Nanobody variants against a DUF6465 family protein from Bacillota

Target sequence, which may be a single domain of the protein: MLKTKYVVQYQGNEVDMEALVKQAKIYWKQGGHKLSELKTLDIYVKPEESAAYYSINDEEQKGRISY

Starting nanobody (VHH): EVQLVESGGGLVQPGGSLRLSCAASGFTLGDYYMSWVRQAPGKGLEWIGRIWKSGLIIYNPSLESLVTISRDNSKNTLYLQMNSLRAEDTATYYCARDQLYDNEDTIGYVMDVWGQGTTVTVSS

Predicted structure:
């Protein structure tokens, strides 16, 4: 099985995309949704803010992940 | 035996700063997800942030401007730096070892080891 790792590097720092995906899923569940209802997840990383923004199911739920 | 011991709590004036420590024994802290959590008197638990195995830290957005989490693997110790403290930050602060579960049906955390907590009082 192919194993992949996606990271964002910025000014000598590194952000693991897997962590951002998992945190977005957690926020989706905390919003009262089932994980089975998650169809699309878009993540926009803004390293200059130390944050990422996510959109689930074409903006059904949007949020900010502080890192 | 697996153990977490918090320290560094005390009385601090509004606007002050405080650094809490969480010493781990019986396991390697860097192999686990770790969280800081607090509980104000008479209130429920409030998650502050989590450090991932990789060293990445994710914060509760409501607290991100007030706190900084760090880890020193050589001392097997987790830290919480708090700045610009307010009366509402009065709480017992706990560190906890997280187990992340992530499967097709659900995702979440279980905190399987807790410290005894350290109390921070911000007195105006």
């Amino acid at each position: 099985m192919l194993k992949t790792k996606y990271v964002v590097q910025y000014q000598g720092n590194e952000v693991d995309m897997e962590a951002l995906v998992k945190q977005a899923k957690i926020y989706w569940k905390q919003g009262g949704h089932k994980l089975s209802e998650l169809k699309t997840l878009d993540i926009y990383v803004k390293p200059e803010e130390s944050a990422a923004y996510y959109s689930i199911n074409d903006e059904e739920q949007k949020g900010r992940i502080s890192y | 035996e697996v153990q977490l011991v918090e320290s560094g709590g005390g009385l601090v004036q509004p606007g002050g700063s405080l650094r809490l420590s969480c010493a781990a024994s019986g396991f390697t802290l860097g192999d686990y997800y770790m969280s800081w959590v607090r509980q104000a008197p008479g209130k429920g638990l409030e998650w502050i942030g989590r450090i991932w195995k990789s060293g990445l830290i994710i914060y509760n957005p409501s607290l991100e401007s007030l706190v900084t989490i760090s880890r020193d693997n050589s001392k097997n110790t987790l830290y919480l730096q708090m700045n610009s403290l307010r009366a509402e930050d009065t709480a017992t602060y706990y560190c906890a070892r997280d187990q992340l579960y992530d499967n097709e049906d659900t995702i979440g955390y279980v905190m399987d080891v807790w410290g005894q907590g350290t109390t921070v009082t911000v007195s105006s």

The site comprised a helical stretch of the target, from Ala19 to Leu35, and the strands around Val15 and Ser66. All structures and outcomes here were model predictions, and none came from experiment. Residues were numbered sequentially along each chain, without an antibody scheme.

In the starting binder's CDR2, Trp52 lay against target Ala19 and Lys22, Leu56 against Val15 and Tyr67, and Ile58 against Gln23. Binder Tyr59 hydrogen-bonded to target Ser66, backbone to backbone, while framework Glu64 formed a salt bridge with target Arg64 and a hydrogen bond to Ser66. In CDR3, Leu100 and Asp102 met target Lys22, Thr106 hydrogen-bonded to target Lys29, and Ile107 and Tyr109 both touched target Ile26. Each candidate was made from the best design so far, the incumbent, and compared with it.

1. I107Y lowered predicted affinity. In CDR3, tyrosine touched the same target residues as isoleucine: Lys22, Lys25, Ile26 and Leu35. However, the binder lost the salt bridge from Asp102 to target Lys22 and the hydrogen bond from Thr106 to target Lys29, while its Arg50 gained a hydrogen bond to target Gln23. The ring may have fitted only by displacing the neighbouring loop.

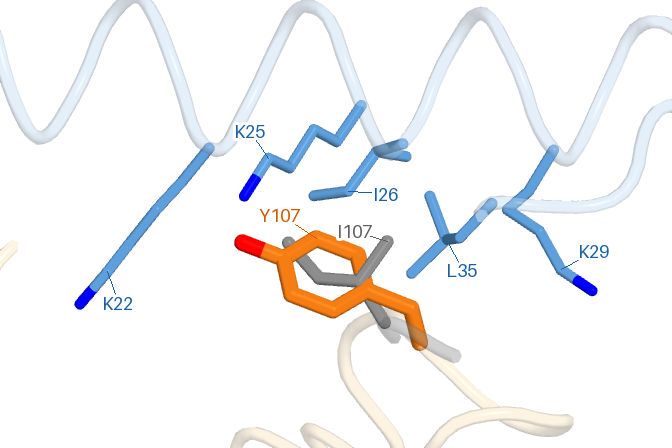
I107Y, with the old side chain in gray, the new one in orange and target Lys22, Lys25, Ile26, Lys29 and Leu35 in blue. Each close-up shows one of several predicted models, with close polar atoms joined by dashes; the text counts only contacts that most of the models share.

2. I107Q scored below the starting design. Glutamine kept target Leu35 and reached Lys29, but left Lys22, Lys25 and Ile26. Binder Leu100 and Asp102 also let go of target Lys22, although Arg50 again bonded to target Gln23. A polar amide probably matched this patch of aliphatic side chains and lysine stems poorly.

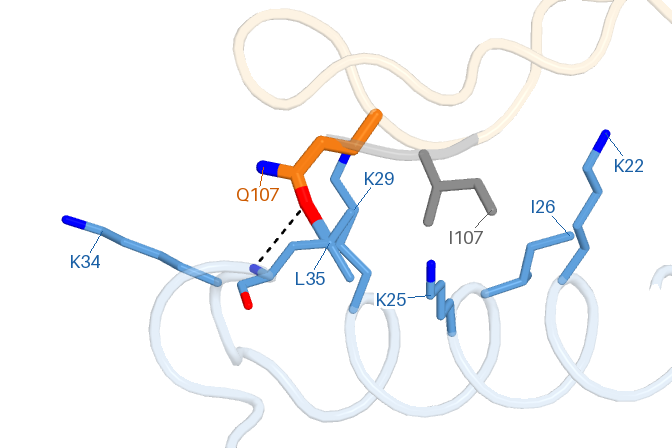
I107Q among target Lys22, Lys25, Ile26, Lys29, Lys34 and Leu35.

3. With I57V in CDR2, predicted affinity rose, and this candidate became the incumbent. Valine, one carbon smaller, only grazed target Ser66 and Tyr67, just as isoleucine had. The contacts did not explain the gain.

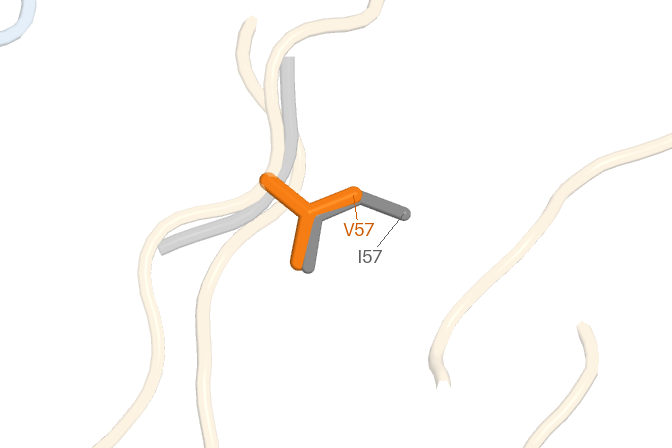
I57V, with no target residue near enough to be drawn.

4. S54F, also in CDR2, was predicted to be harmful. Neither serine nor phenylalanine held a lasting contact with the target, so the cause was unclear. One possibility was that a large hydrophobic ring had nowhere to bury itself at this position.

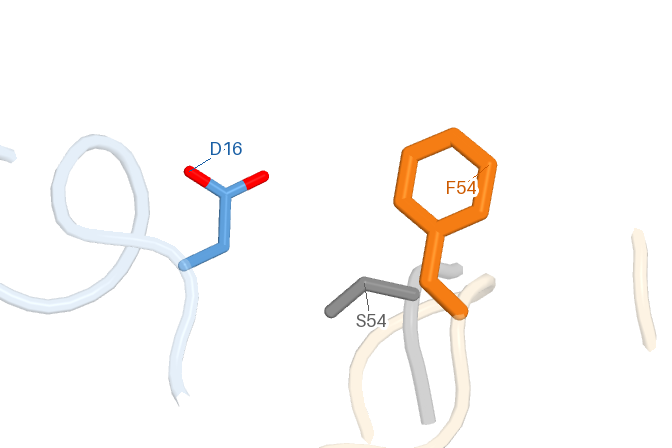
S54F beside target Asp16.

5. Y109K in CDR3 scored far below the incumbent. The tyrosine had made only light contact with target Ile26, yet with lysine the binder could not be placed reliably. The ring may have supported the shape of CDR3, or an added positive charge may have been unwelcome near the target's lysine-rich helix.

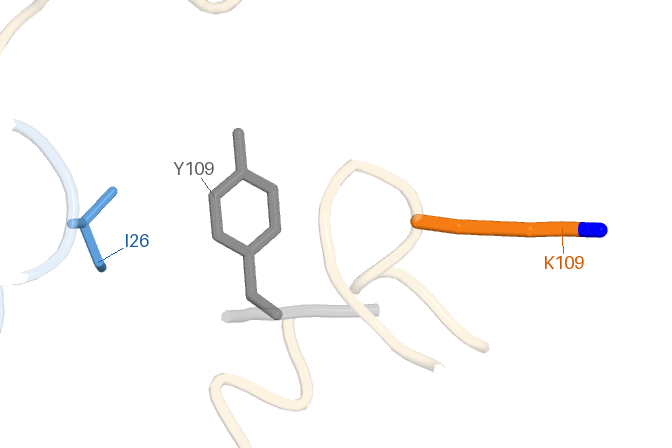
Y109K laid onto the earlier design's pose, with target Ile26.

6. The modelled interaction got weaker with D102L. This CDR3 aspartate had formed a salt bridge with target Lys22, whereas leucine merely brushed target Leu35. A glancing hydrophobic contact was apparently a poor exchange for a pair of complementary charges.

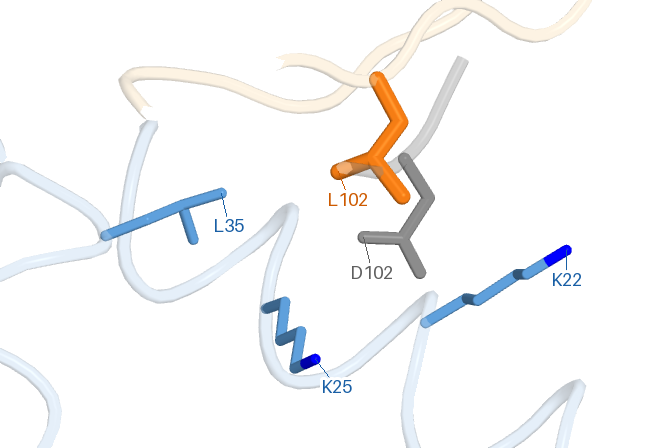
D102L with target Lys22, Lys25 and Leu35.

7. Predicted affinity fell with V57Y. Despite its size, tyrosine stayed at the fringe of target Ser66 and Tyr67, like valine before it. The ring added no contact, and nothing at the interface accounted for the loss.

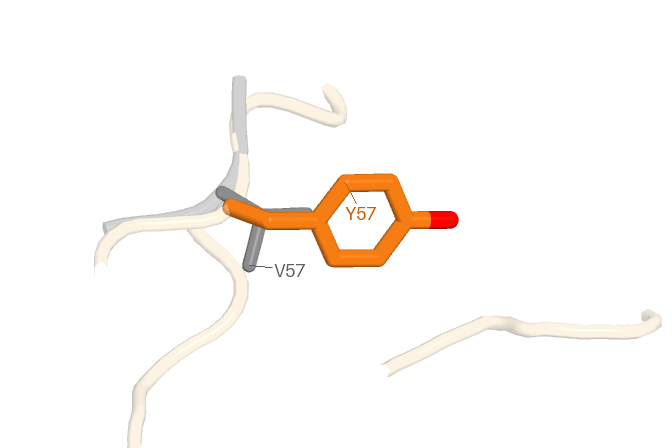
V57Y, with no target residue within drawing distance.

8. I107W weakened the modelled interaction. In the incumbent, isoleucine rested on target Lys22, Lys25 and Ile26; tryptophan gave up Lys22 and extended to Lys29 and Leu35. As with tyrosine, binder Asp102 and Thr106 lost their polar links to the target, which suggested that a bulky aromatic here disturbed the rest of CDR3.

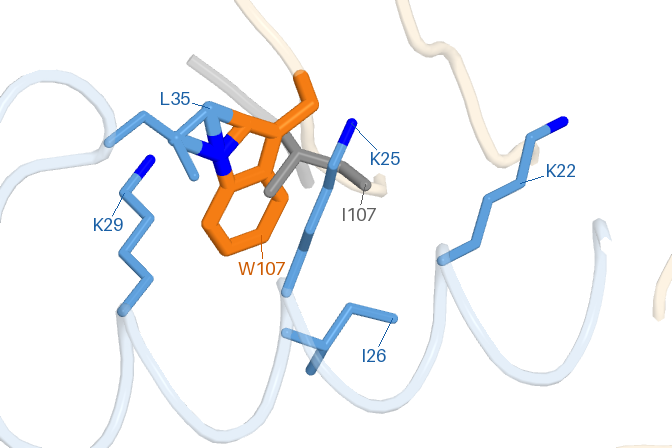
I107W among target Lys22, Lys25, Ile26, Lys29 and Leu35.

9. I58E in CDR2 was predicted to be very harmful. Isoleucine had nestled between Ala19 and Gln23 of the target helix and Ile65 of the target strand. The glutamate candidate had no dependable binding geometry. Burying a carboxylate in that largely nonpolar space would probably have cost it its surrounding water with little in return.

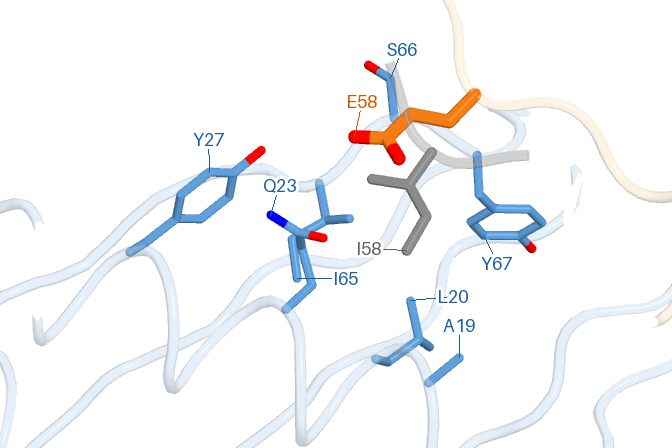
I58E with nearby target residues, including Ala19, Leu20, Gln23 and Ile65.

10. I107A scored below the incumbent. Alanine touched target Lys25 and Leu35 but not Lys22 or Ile26, and the hydrogen bond from binder Thr106 to target Lys29 disappeared. A lone methyl group seemed too small to fill the patch and steady the loop.

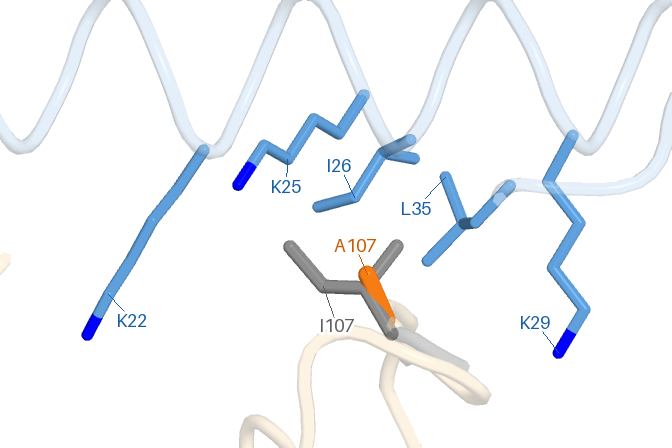
I107A facing target Lys22, Lys25, Ile26, Lys29 and Leu35.

11. I107V was predicted to be harmless but brought no gain, so Ile107 stayed. Valine touched target Lys25 and Leu35 and left Lys22 and Ile26, as alanine had, but cost no contacts elsewhere. Together, the replacements at this position suggested that a medium-sized, branched hydrophobic side chain mattered more than its exact partners.

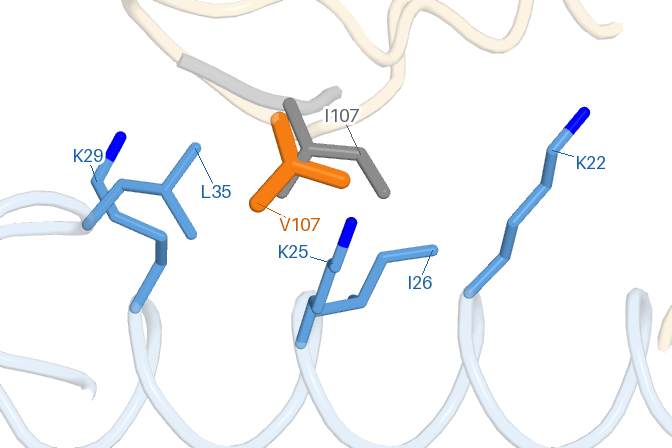
I107V alongside target Lys22, Lys25, Ile26, Lys29 and Leu35.

12. With R50F in CDR2, predicted affinity fell. The incumbent's arginine had donated a hydrogen bond to target Gln23, which phenylalanine could not do, and the ring found no stable partner. Binder Ile58 also parted from target Ile65, and binder Thr106 from target Lys29, hinting at a shift that affected both loops.

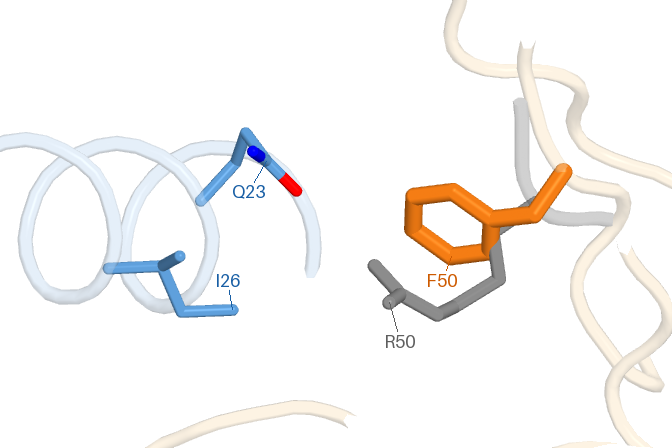
R50F with target Gln23 and Ile26.

13. V57L left predicted affinity about level, and Val57 was retained. Leucine, too, only skimmed target Ser66 and Tyr67. Its neighbours traded contacts, with binder Ile58 picking up target Tyr67 as binder Leu56 and Tyr59 lost it, and these changes may have cancelled out.

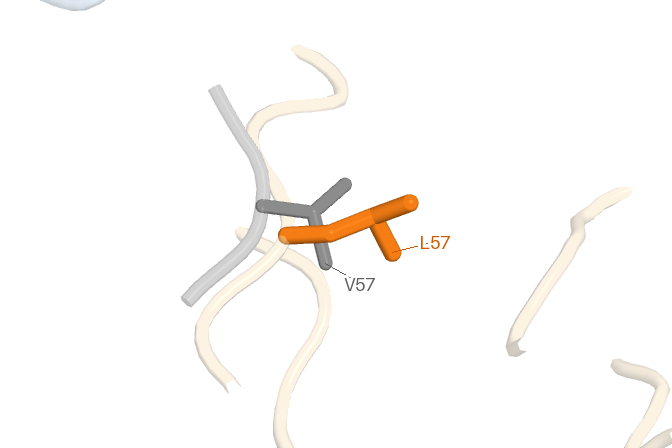
V57L, with no target residue close enough to appear.

14. Predicted affinity fell steeply with I58T. Whereas isoleucine had been seated against target Ala19, Gln23 and Ile65, the threonine candidate could not be positioned with any certainty. Threonine kept the branched shape but was shorter and carried a hydroxyl, so branching alone appeared insufficient without the nonpolar bulk.

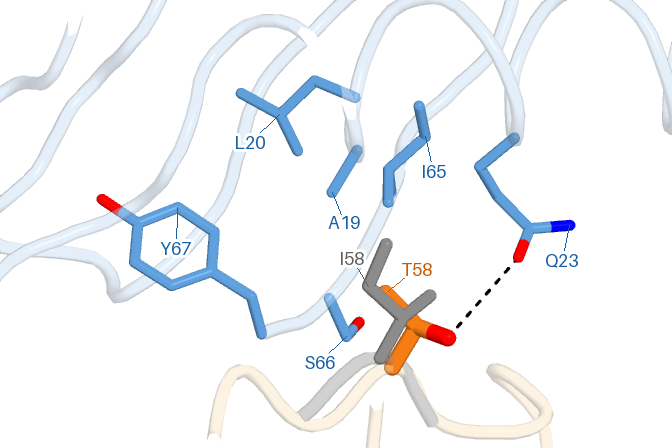
I58T near target Ala19, Leu20, Gln23, Ile65, Ser66 and Tyr67.

15. L56F in CDR2 made the modelled interaction stronger and joined I57V in the incumbent. Phenylalanine preserved leucine's contacts with target Val15 and Tyr67 and added Asp16, Ala19 and Leu20. The broad, flat ring probably covered more of the hydrophobic surface where the target's strands met its helix.

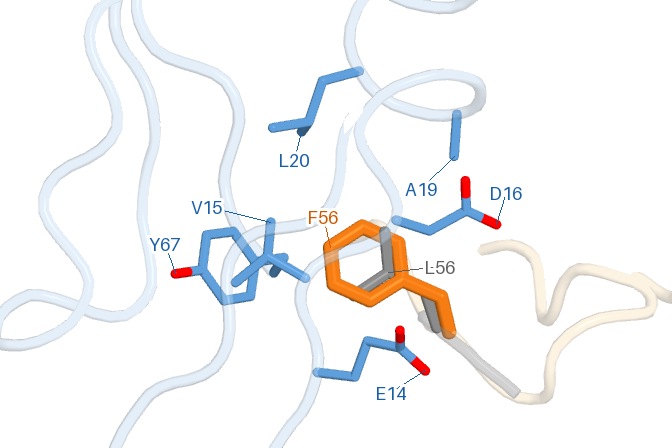
L56F among target Glu14, Val15, Asp16, Ala19, Leu20 and Tyr67.

16. I58H scored far below the new incumbent. No trustworthy arrangement of the complex emerged once histidine replaced the isoleucine lying against target Ala19, Gln23 and Ile65. After glutamate and threonine, the result with this polar ring reinforced the inference that the space called for a well-fitting nonpolar side chain.

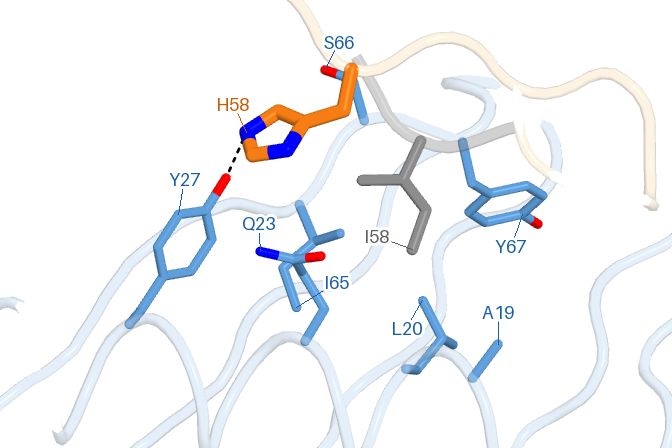
I58H with surrounding target residues, including Ala19, Gln23, Tyr27 and Ile65.

17. D105G in CDR3 made the modelled interaction much weaker. Aspartate had scarcely reached target Leu35, and glycine had no persistent contact. Elsewhere, binder Asp102 lost its salt bridge to target Lys22, and binder Thr106 its hydrogen bond to target Lys29. Asp105 may have held the loop in a shape that the more flexible glycine could not maintain.

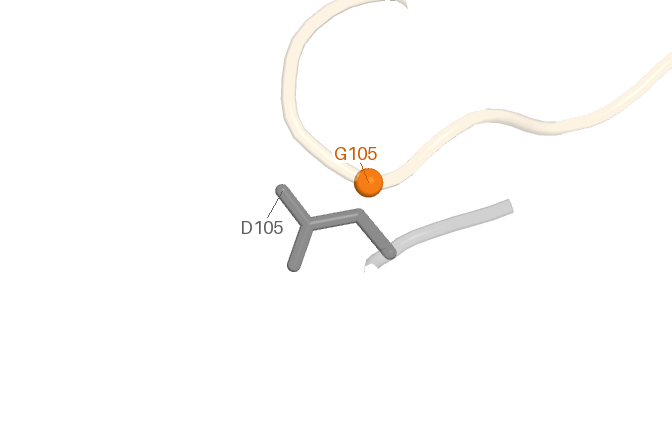
D105G, with the old binder laid onto the new pose and no target residue near enough to draw.

18. Y109F was predicted to be helpful and was carried forward. The incumbent's tyrosine had only brushed target Gln30, whereas phenylalanine settled against target Ile26. Removing the hydroxyl plausibly let the ring sit better on that nonpolar side chain. The gain came although binder Arg50 lost its hydrogen bond to target Gln23, and binder Asp102 a salt bridge to target Lys25.

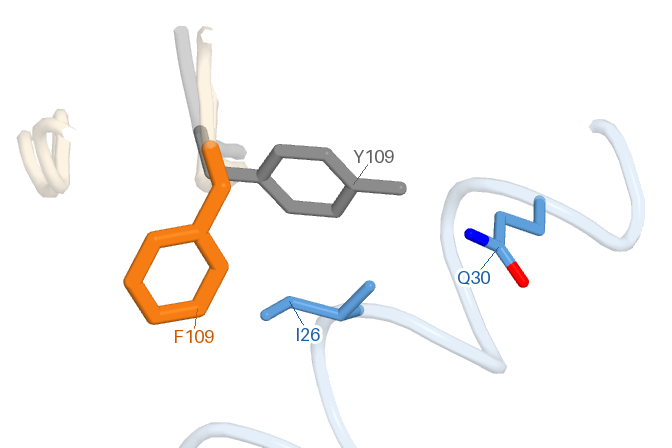
Y109F beside target Ile26 and Gln30.

19. V57I, a return to the starting residue, scored about level with the incumbent, which kept Val57. Both side chains lay at the margin of target Ser66 and Tyr67. Valine's earlier advantage was therefore not evident once the binder carried Phe56 and Phe109.

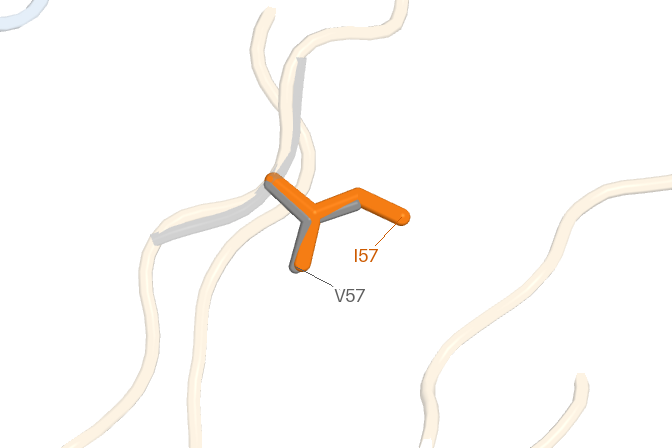
V57I, with no target residue close enough to be shown.

The best design was candidate 18, which combined L56F, I57V and Y109F. Its predicted affinity was far above that of the start, and its interface was modelled with confidence.

Final sequence: EVQLVESGGGLVQPGGSLRLSCAASGFTLGDYYMSWVRQAPGKGLEWIGRIWKSGFVIYNPSLESLVTISRDNSKNTLYLQMNSLRAEDTATYYCARDQLYDNEDTIGFVMDVWGQGTTVTVSS

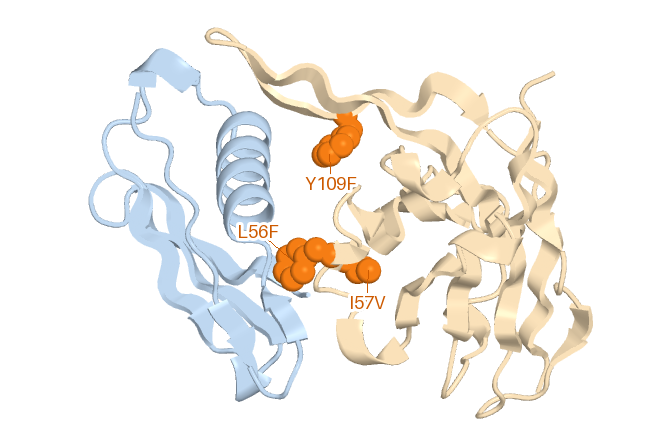
The whole final complex, with the target in pale blue, the binder in pale orange and the side chains that differ from the start as orange spheres.

Overall, the predictions favored a binder that laid well-sized hydrophobic side chains along the target helix and its junction with the strands. In CDR2, that meant phenylalanine at 56, spanning target Val15, Leu20 and Tyr67, and isoleucine at 58, against target Ala19, Gln23 and Ile65. In CDR3, it meant isoleucine or valine at 107 and phenylalanine at 109, the latter resting on target Ile26. Position 57 was peripheral and did best with an aliphatic residue.

Around this core, the predictions favored aspartate at 102, opposite target Lys22. They also favored keeping binder Arg50, Asp105 and Ser54, the last of which hydrogen-bonded to target Asp16 in the final model. Binder Trp52 and Leu100 remained against the target helix, and binder Tyr59 and Glu64 against the strand bearing Ser66, but none was varied, so their importance went untested.

The replacements most strongly disfavored were polar or charged residues at 58, lysine at 109 and glycine at 105. The last two showed that a side chain with little direct contact could still matter greatly. Less severe predicted losses argued against aromatics at 50, 54, 57 and 107, glutamine or alanine at 107, and leucine in place of the charge at 102.